Side chains at the interface of a minibinder and the histidine utilization repressor

The surface covered by our binder consisted of several strands, their neighbouring loops and a short stretch of helix. It belonged to the histidine utilization repressor from Hyphomicrobiales, and the sequence used may represent just one domain of that protein.

The target: MSISTNLTLHRKILADIEEKIVSGTWPPGHRIPFEVDLAAYYDVSRMTVNKVMGQLAQSGLIERRKKGGSFVAHPKAQSAVLEIHDIADEVRSLNVDYSYQRLSITRRKAIGEELAWFPGDTPGDVLFLTCLHLAAGEPFCLEERAINLVTVPAAIEADFISAAPGPWLSSQIPWITAQHRIQAVPADRKEHKILKLTPKDACLVIERRTWNASGAVTWVRMTYPGNRHVVTADFRPASA

The starting minibinder, 69 residues long: GWRYYRVEMFVRLENGKEYDATIYVDAPEPKYAKLHGLLGAAAHVKENFGDNVESAFIESVEPISESDR

The predicted pose of the binder on its target:
């Protein structure tokens, strides 16, 4: 079965290659097959593959090297969009005042999906934070974060009253694998009221799970109010 | 500074429907225009289709003049 030659083909190929990278089938440092070989494999033009490779490089999932060729990037080199952990930098680049409030912090045993972070039947300790990021005094992003205290014991002593945990984690613990999920949801959770939204409003939710060589490091859910910076949107059914 | 961007993306909804989307946003830099484009797509899908974004990817981000949007 050949892959269609319409414009949606490059998106399907992109998703396939992203899955190989995210799953570890192509680990960091893995040499990406040459574009001519990928074109033959997917039964598409080299132009289609070149577009896919350009988008993978732009997102930081692959990198080019001096000798030529493309390689799966280490997680540190992946896309800045998927690494939206420096919310203060974004707010300041709008030329408005940034402020931060730690709404809660709890040391507790792992629950739910966090249980997979710990071997055996005894859950380990987690530091769970709820943080609000503000732009010019208005809610900009709600952060909900779990930190694995076995992997990152220093987090128990960190000052998260005056500074957000994301940049601190990046400065202390290099990560080598991250997974992202981007979802639009209605603003119908109790926590979403702090964003000054009603249930008819939409939120963008970005979840990130991060690992290093020692194991799981952190899970974070970042919730943004919908339409804050959009002027217009035009959606057309995908061609094919 | 405040700039205007045209963000082209492909969007798949949870119901399986797929769209090409053009989203105009203001942002200080291209990397934040990507984020603002994703936020806008999520909001548009919810408001106009009653659905959620299952996946999306950015095809291009181009700065534009205010008069071109």
């Amino acid at each position: 079965m050949s892959i269609s030659t319409n414009l949606t083909l490059h998106r399907k190929i992109l998703a396939d290659i992203e899955e190989k990278i995210v799953s570890g089938t192509w680990p960091p440092g893995h040499r990406i097959p040459f574009e001519v070989d990928l074109a033959a494999y997917y039964d598409v033009s080299r132009m289609t593959v070149n577009k896919v490779m350009g988008q993978l490089a732009q997102s930081g999932l692959i990198e080019r090297r001096k000798k030529g060729g493309s390689f799966v990037a280490h997680p540190k080199a992946q896309s800045a969009v998927l690494e939206i952990h420096d919310i203060a930098d974004e707010v300041r680049s709008l030329n408005v005042d940034y402020s931060y409030q730690r709404l809660s912090i709890t040391r507790r045993k792992a629950i739910g999906e966090e249980l997979a972070w710990f071997p055996g039947d005894t859950p380990g300790d987690v530091l769970f934070l709820t943080c609000l990021h503000l732009a010019a005094g208005e809610p900009f992003c709600l952060e909900e974060r779990a930190i694995n205290l076995v992997t990152v014991p220093a987090a128990i002593e960190a000052d998260f009253i005056s500074a957000a945990p994301g940049p601190w984690l990046s400065s202390q613990i290099p990560w080598i694998t991250a997974q992202h999920r981007i979802q639009a949801v209605p603003a119908d959770r109790k926590e979403h009221k702090i964003l000054k939204l009603t249930p008819k409003d939409a939120c963008l939710v970005i979840e990130r799970r991060t690992w290093n060589a020692s194991g799981a490091v952190t899970w974070v859910r970042m919730t943004y109010p919908g339409n804050r910076h959009v002027v217009t949107a035009d959606f057309r059914p995908a061609s094919a | 500074g405040w700039r205007y961007y045209r963000v082209e993306m492909f969007v798949r909804l949870e119901n399986g429907k797929e769209y090409d989307a053009t989203i105009y946003v203001d942002a200080p830099e291209p990397k934040y225009a990507k984020l603002h484009g994703l936020l806008g797509a999520a909001a548009h899908v919810k408001e106009n289709f009653g659905d959620n974004v299952e996946s999306a990817f950015i095809e291009s981000v181009e700065p534009i003049s205010e008069s071109d949007r």

Every structure and change in binding here was predicted, not measured. Each trial altered the best design so far, the parent, and substitutions were carried forward only when the variant ranked above it.

Trial 1, A21→P, probably lowered the predicted affinity below the parent's. A21, in the binder's second strand, had rested against target F235, and the variant could not be placed reliably. Proline lacks a backbone NH and may have distorted a strand that paired with the target.

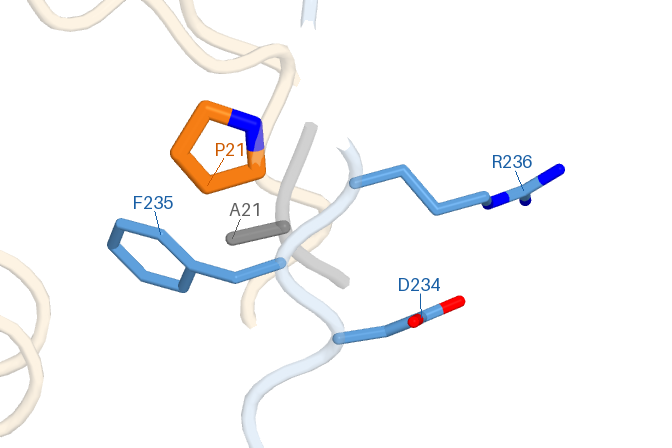
A21→P beside target D234, F235 and R236, with the old side chain gray, the new one orange and target residues blue. In every panel, a dashed line is a polar contact in that particular model; the text goes by what most predictions agree on, which may be fewer bonds.

In trial 2, L39→I left the modelled binder less sticky toward the target. L39, on the binder's helix, had touched target L204 and Y224, whereas isoleucine gave no dependable complex. Branching next to the backbone may have suited this helical site poorly.

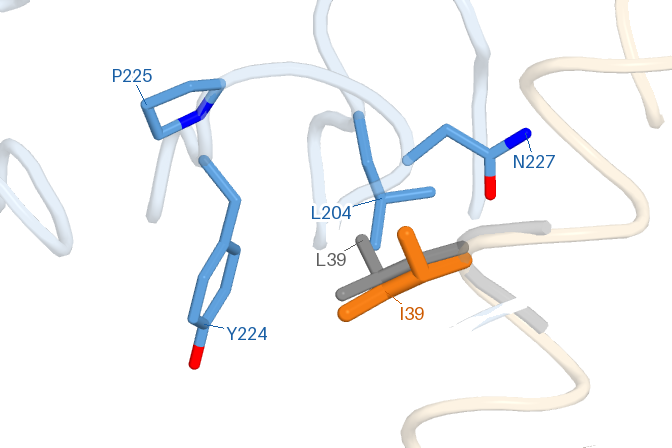
L39→I with target L204, Y224, P225 and N227.

Trial 3 was A21→L, and the prediction was a binder likely looser than the parent. No clear binding arrangement emerged. Taken with proline, this suggested that the space beside target F235 suited a small residue compatible with a strand.

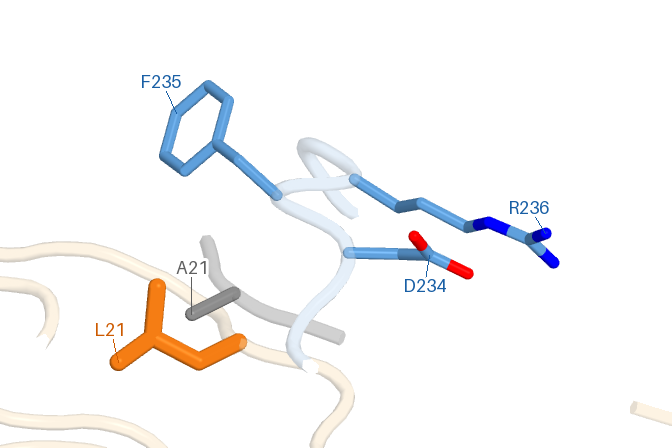
A21→L with target D234, F235 and R236.

Trial 4, V25→A + A41→R, was expected to make a far looser binder. V25, in the second strand, had met target V230, while the helical A41 had grazed target F235. The variant's placement was uncertain. Lost packing, a bulky new charge, or both could have been responsible.

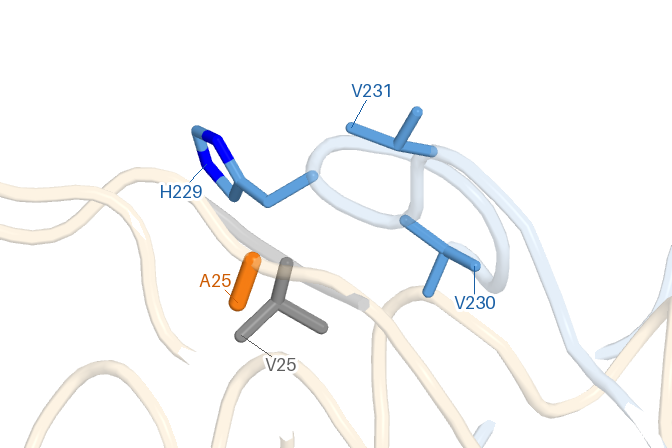
V25→A, overlaid on the parent's pose, with target H229, V230 and V231.

With N52→F, in trial 5, predicted binding suffered. The binder's loop asparagine had only brushed target A184, so lost contacts explained little. The ring may have been too bulky, though there was no trustworthy structure to show it.

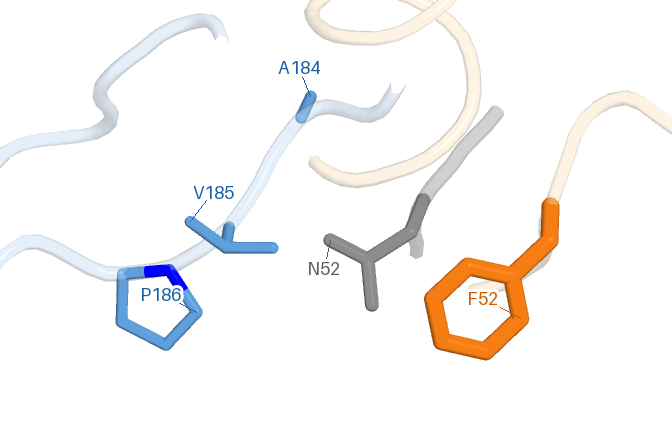
N52→F with target A184, V185 and P186.

In trial 6, the F10→W variant's computed affinity probably stayed level with the parent's. F10, in the first strand, had leaned on target R11, while tryptophan made no lasting contact. That interaction apparently mattered little.

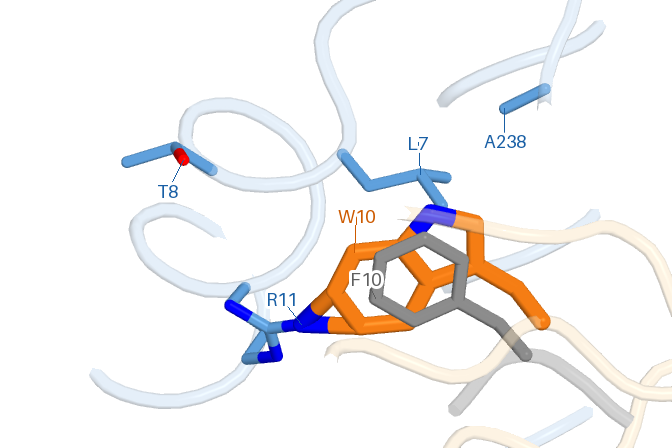
F10→W with target L7, T8, R11 and A238.

Trial 7, Y19→D, rendered the binder far less sticky in the prediction. From the second strand, Y19 had covered target F235, R236 and P237, and the variant found no convincing fit. A short, charged side chain was presumably a poor partner for the phenylalanine and proline rings.

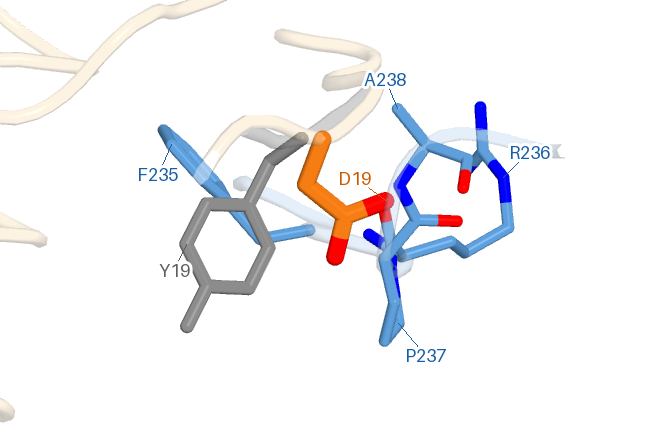
Y19→D, overlaid on the parent's pose, with target F235, R236, P237 and A238.

For trial 8, L39→F, the computed outcome was a likely tighter binder. Where leucine had met target L204 and Y224, phenylalanine reached target A184, A202, C203, L204, G226 and N227, probably filling a space that neither leucine nor isoleucine could. The binder also shifted, bringing its E14 against target R181 and moving its Y32 from target E90 to L94. This variant became the parent.

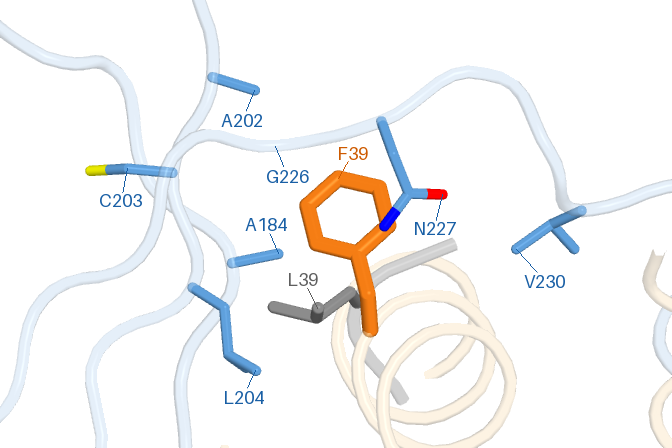
L39→F with target A184, A202, C203, L204, G226 and N227.

Trial 9, A41→E, was predicted to make the binder far looser than its new parent. Alanine had sat at the edge of target F235, and glutamate yielded no reliable complex. Both charges had now fared badly here, suggesting a tight, nonpolar spot, although only glutamate was tested alone.

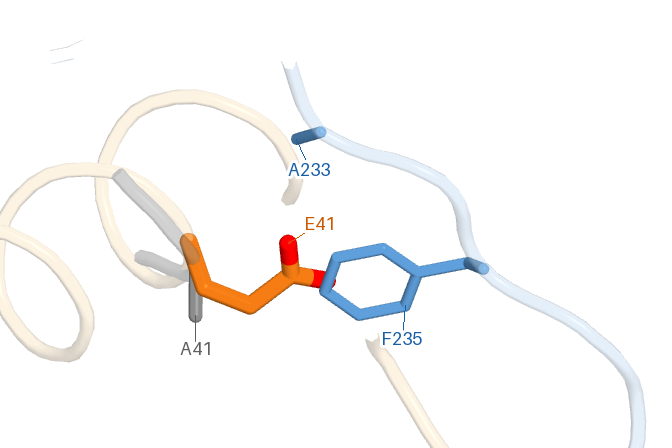
A41→E, overlaid on the parent's pose, with target A233 and F235.

As for trial 10, D20→E + L35→I, modelled binding was essentially unaffected. Position 20, in the second strand, kept its backbone hydrogen bond to target R236, which either side chain allowed. On the helix, position 35 traded target E90 for L82 while retaining F140 and Y224. Neither substitution was kept.

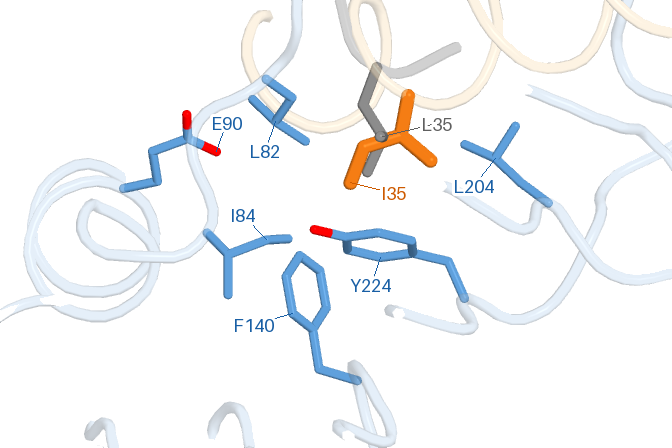
L35→I with target L82, E90, F140 and Y224.

In trial 11, the N52→V variant's predicted affinity probably rose above the parent's. In this parent, asparagine had hydrogen-bonded to target Q183. Valine lay against both R181 and Q183 of the target, and binder K46 gained a hydrogen bond to the backbone of target A184. A compact side chain engaging R181 may have been the advantage, and V52 was carried forward.

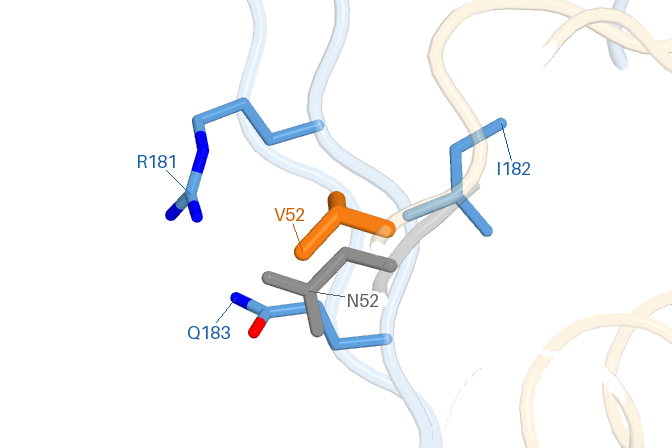
N52→V with target R181, I182 and Q183.

Trial 12, W2→S + A42→F, left the modelled binder far less sticky. The loop residue W2 had rested on target H229, whereas serine only skimmed target L94. On the helix, A42 had fitted against target I182, Q183 and A184, but phenylalanine met only I182. The binder shifted, and its E14 lost a salt bridge to target R181. Crowding at position 42 was plausible, but could not be separated from losing the tryptophan.

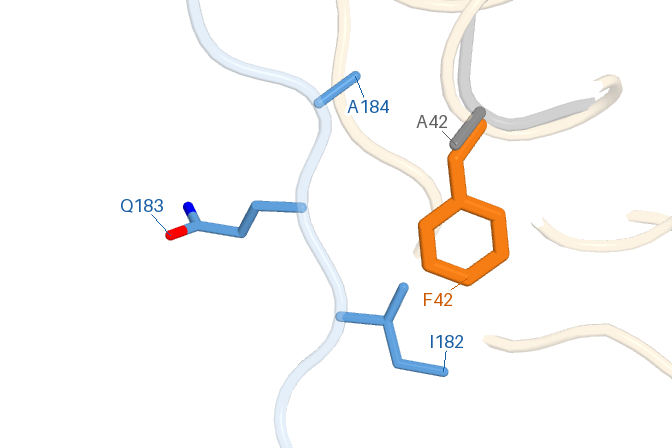
A42→F, with the parent overlaid on the new pose, beside target I182, Q183 and A184.

Trial 13 was Y32→M, and the prediction was a binder likely tighter than the parent. This helix position kept its contacts with target L94 and F140 and added E90, while binder P28 settled against target L94. Flexible methionine perhaps followed the surface better than a rigid ring. M32 joined the parent.

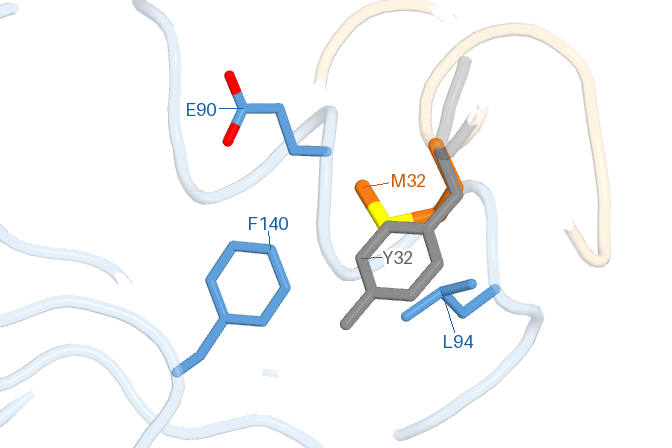
Y32→M with target E90, L94 and F140.

Trial 14, V52→D, was expected to make the binder neither tighter nor looser. Aspartate formed a salt bridge with target R181 and a hydrogen bond with Q183, but binder K46 lost its bond to target A184. The gains and losses may have cancelled, so this site did not seem to require a hydrophobic residue. Valine stayed.

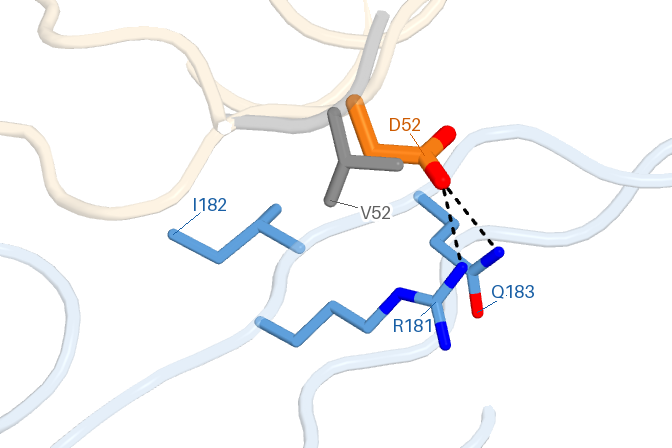
V52→D with target R181, I182 and Q183.

With Y19→L, in trial 15, computed binding was about unchanged. Leucine made only glancing contact with target F235 through A238. Binder I23 gained contacts with target V230 and F235, while binder E8 lost its salt bridge to target R236, among other losses. Set beside aspartate, this suggested that nonpolar bulk mattered more than the ring itself. Tyrosine remained.

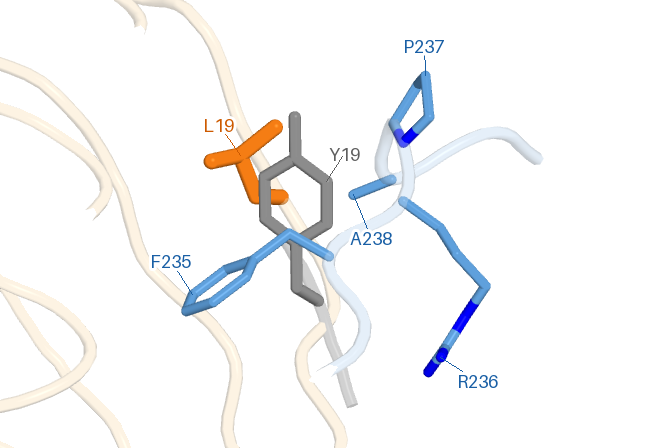
Y19→L with target F235, R236, P237 and A238.

Trial 16, E29→N + V53→I, probably lifted the predicted affinity above the parent's. The loop residue at 29 kept a hydrogen bond to target S93 and added one to its backbone. In the third strand, isoleucine preserved valine's backbone pairing and packing with target I182, and binder K31 gained contact with target E90. Either substitution could have helped, and both were kept.

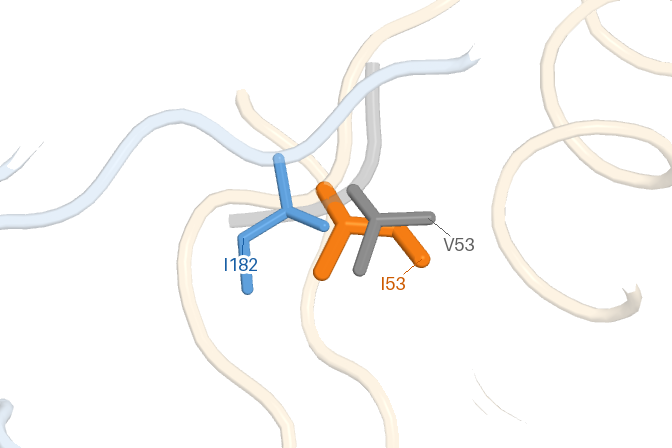
V53→I with target I182.

In trial 17, Y24→E rendered the modelled binder no more or less sticky. This second-strand position retained its backbone bonds to target V231 and T232, and glutamate added a hydrogen bond to T232. The backbone seemed to do most of the work, and the parent stood.

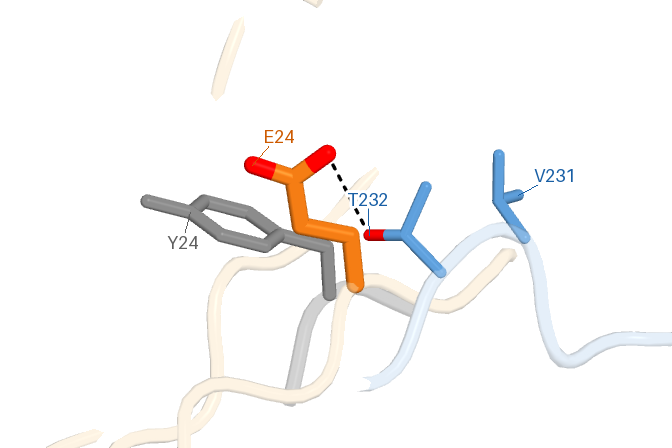
Y24→E with target V231 and T232.

The best design was therefore the one from trial 16. It carried E29→N + Y32→M + L39→F + N52→V + V53→I and ranked far above the start in predicted binding, with a confidently modelled interface.

Its sequence: GWRYYRVEMFVRLENGKEYDATIYVDAPNPKMAKLHGLFGAAAHVKENFGDVIESAFIESVEPISESDR

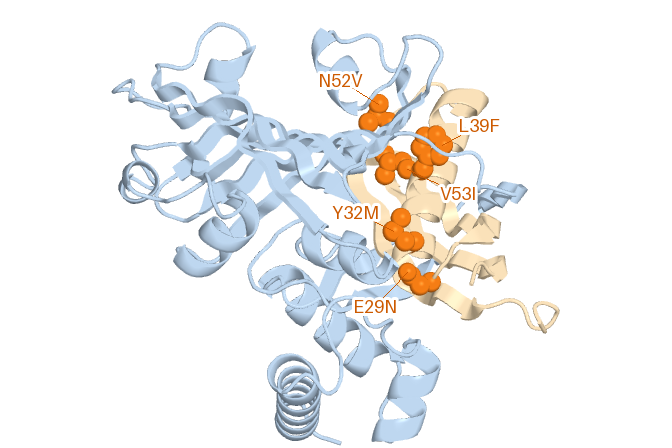
The final complex, with the target pale blue, the binder pale orange and side chains differing from the start as orange spheres.

So what did this target want? The predictions favored backbone pairing between the binder's second strand and target H229 through A238, and between binder position 53 and target I182. They favored nonpolar company for target F235, with tyrosine or leucine at binder position 19 and alanines at 21 and 41. Elsewhere on the binder, they preferred an aromatic phenylalanine at 39, a flexible methionine at 32, a compact valine or aspartate at 52, and N29 and I53 as a pair.

Binder positions 10, 20, 24 and 35 tolerated the substitutions tried. The predictions argued against proline or leucine at 21, aspartate at 19, charge at 41, isoleucine at 39 and, at least in the starting pose, phenylalanine at 52. They also disfavored shrinking W2 while enlarging A42.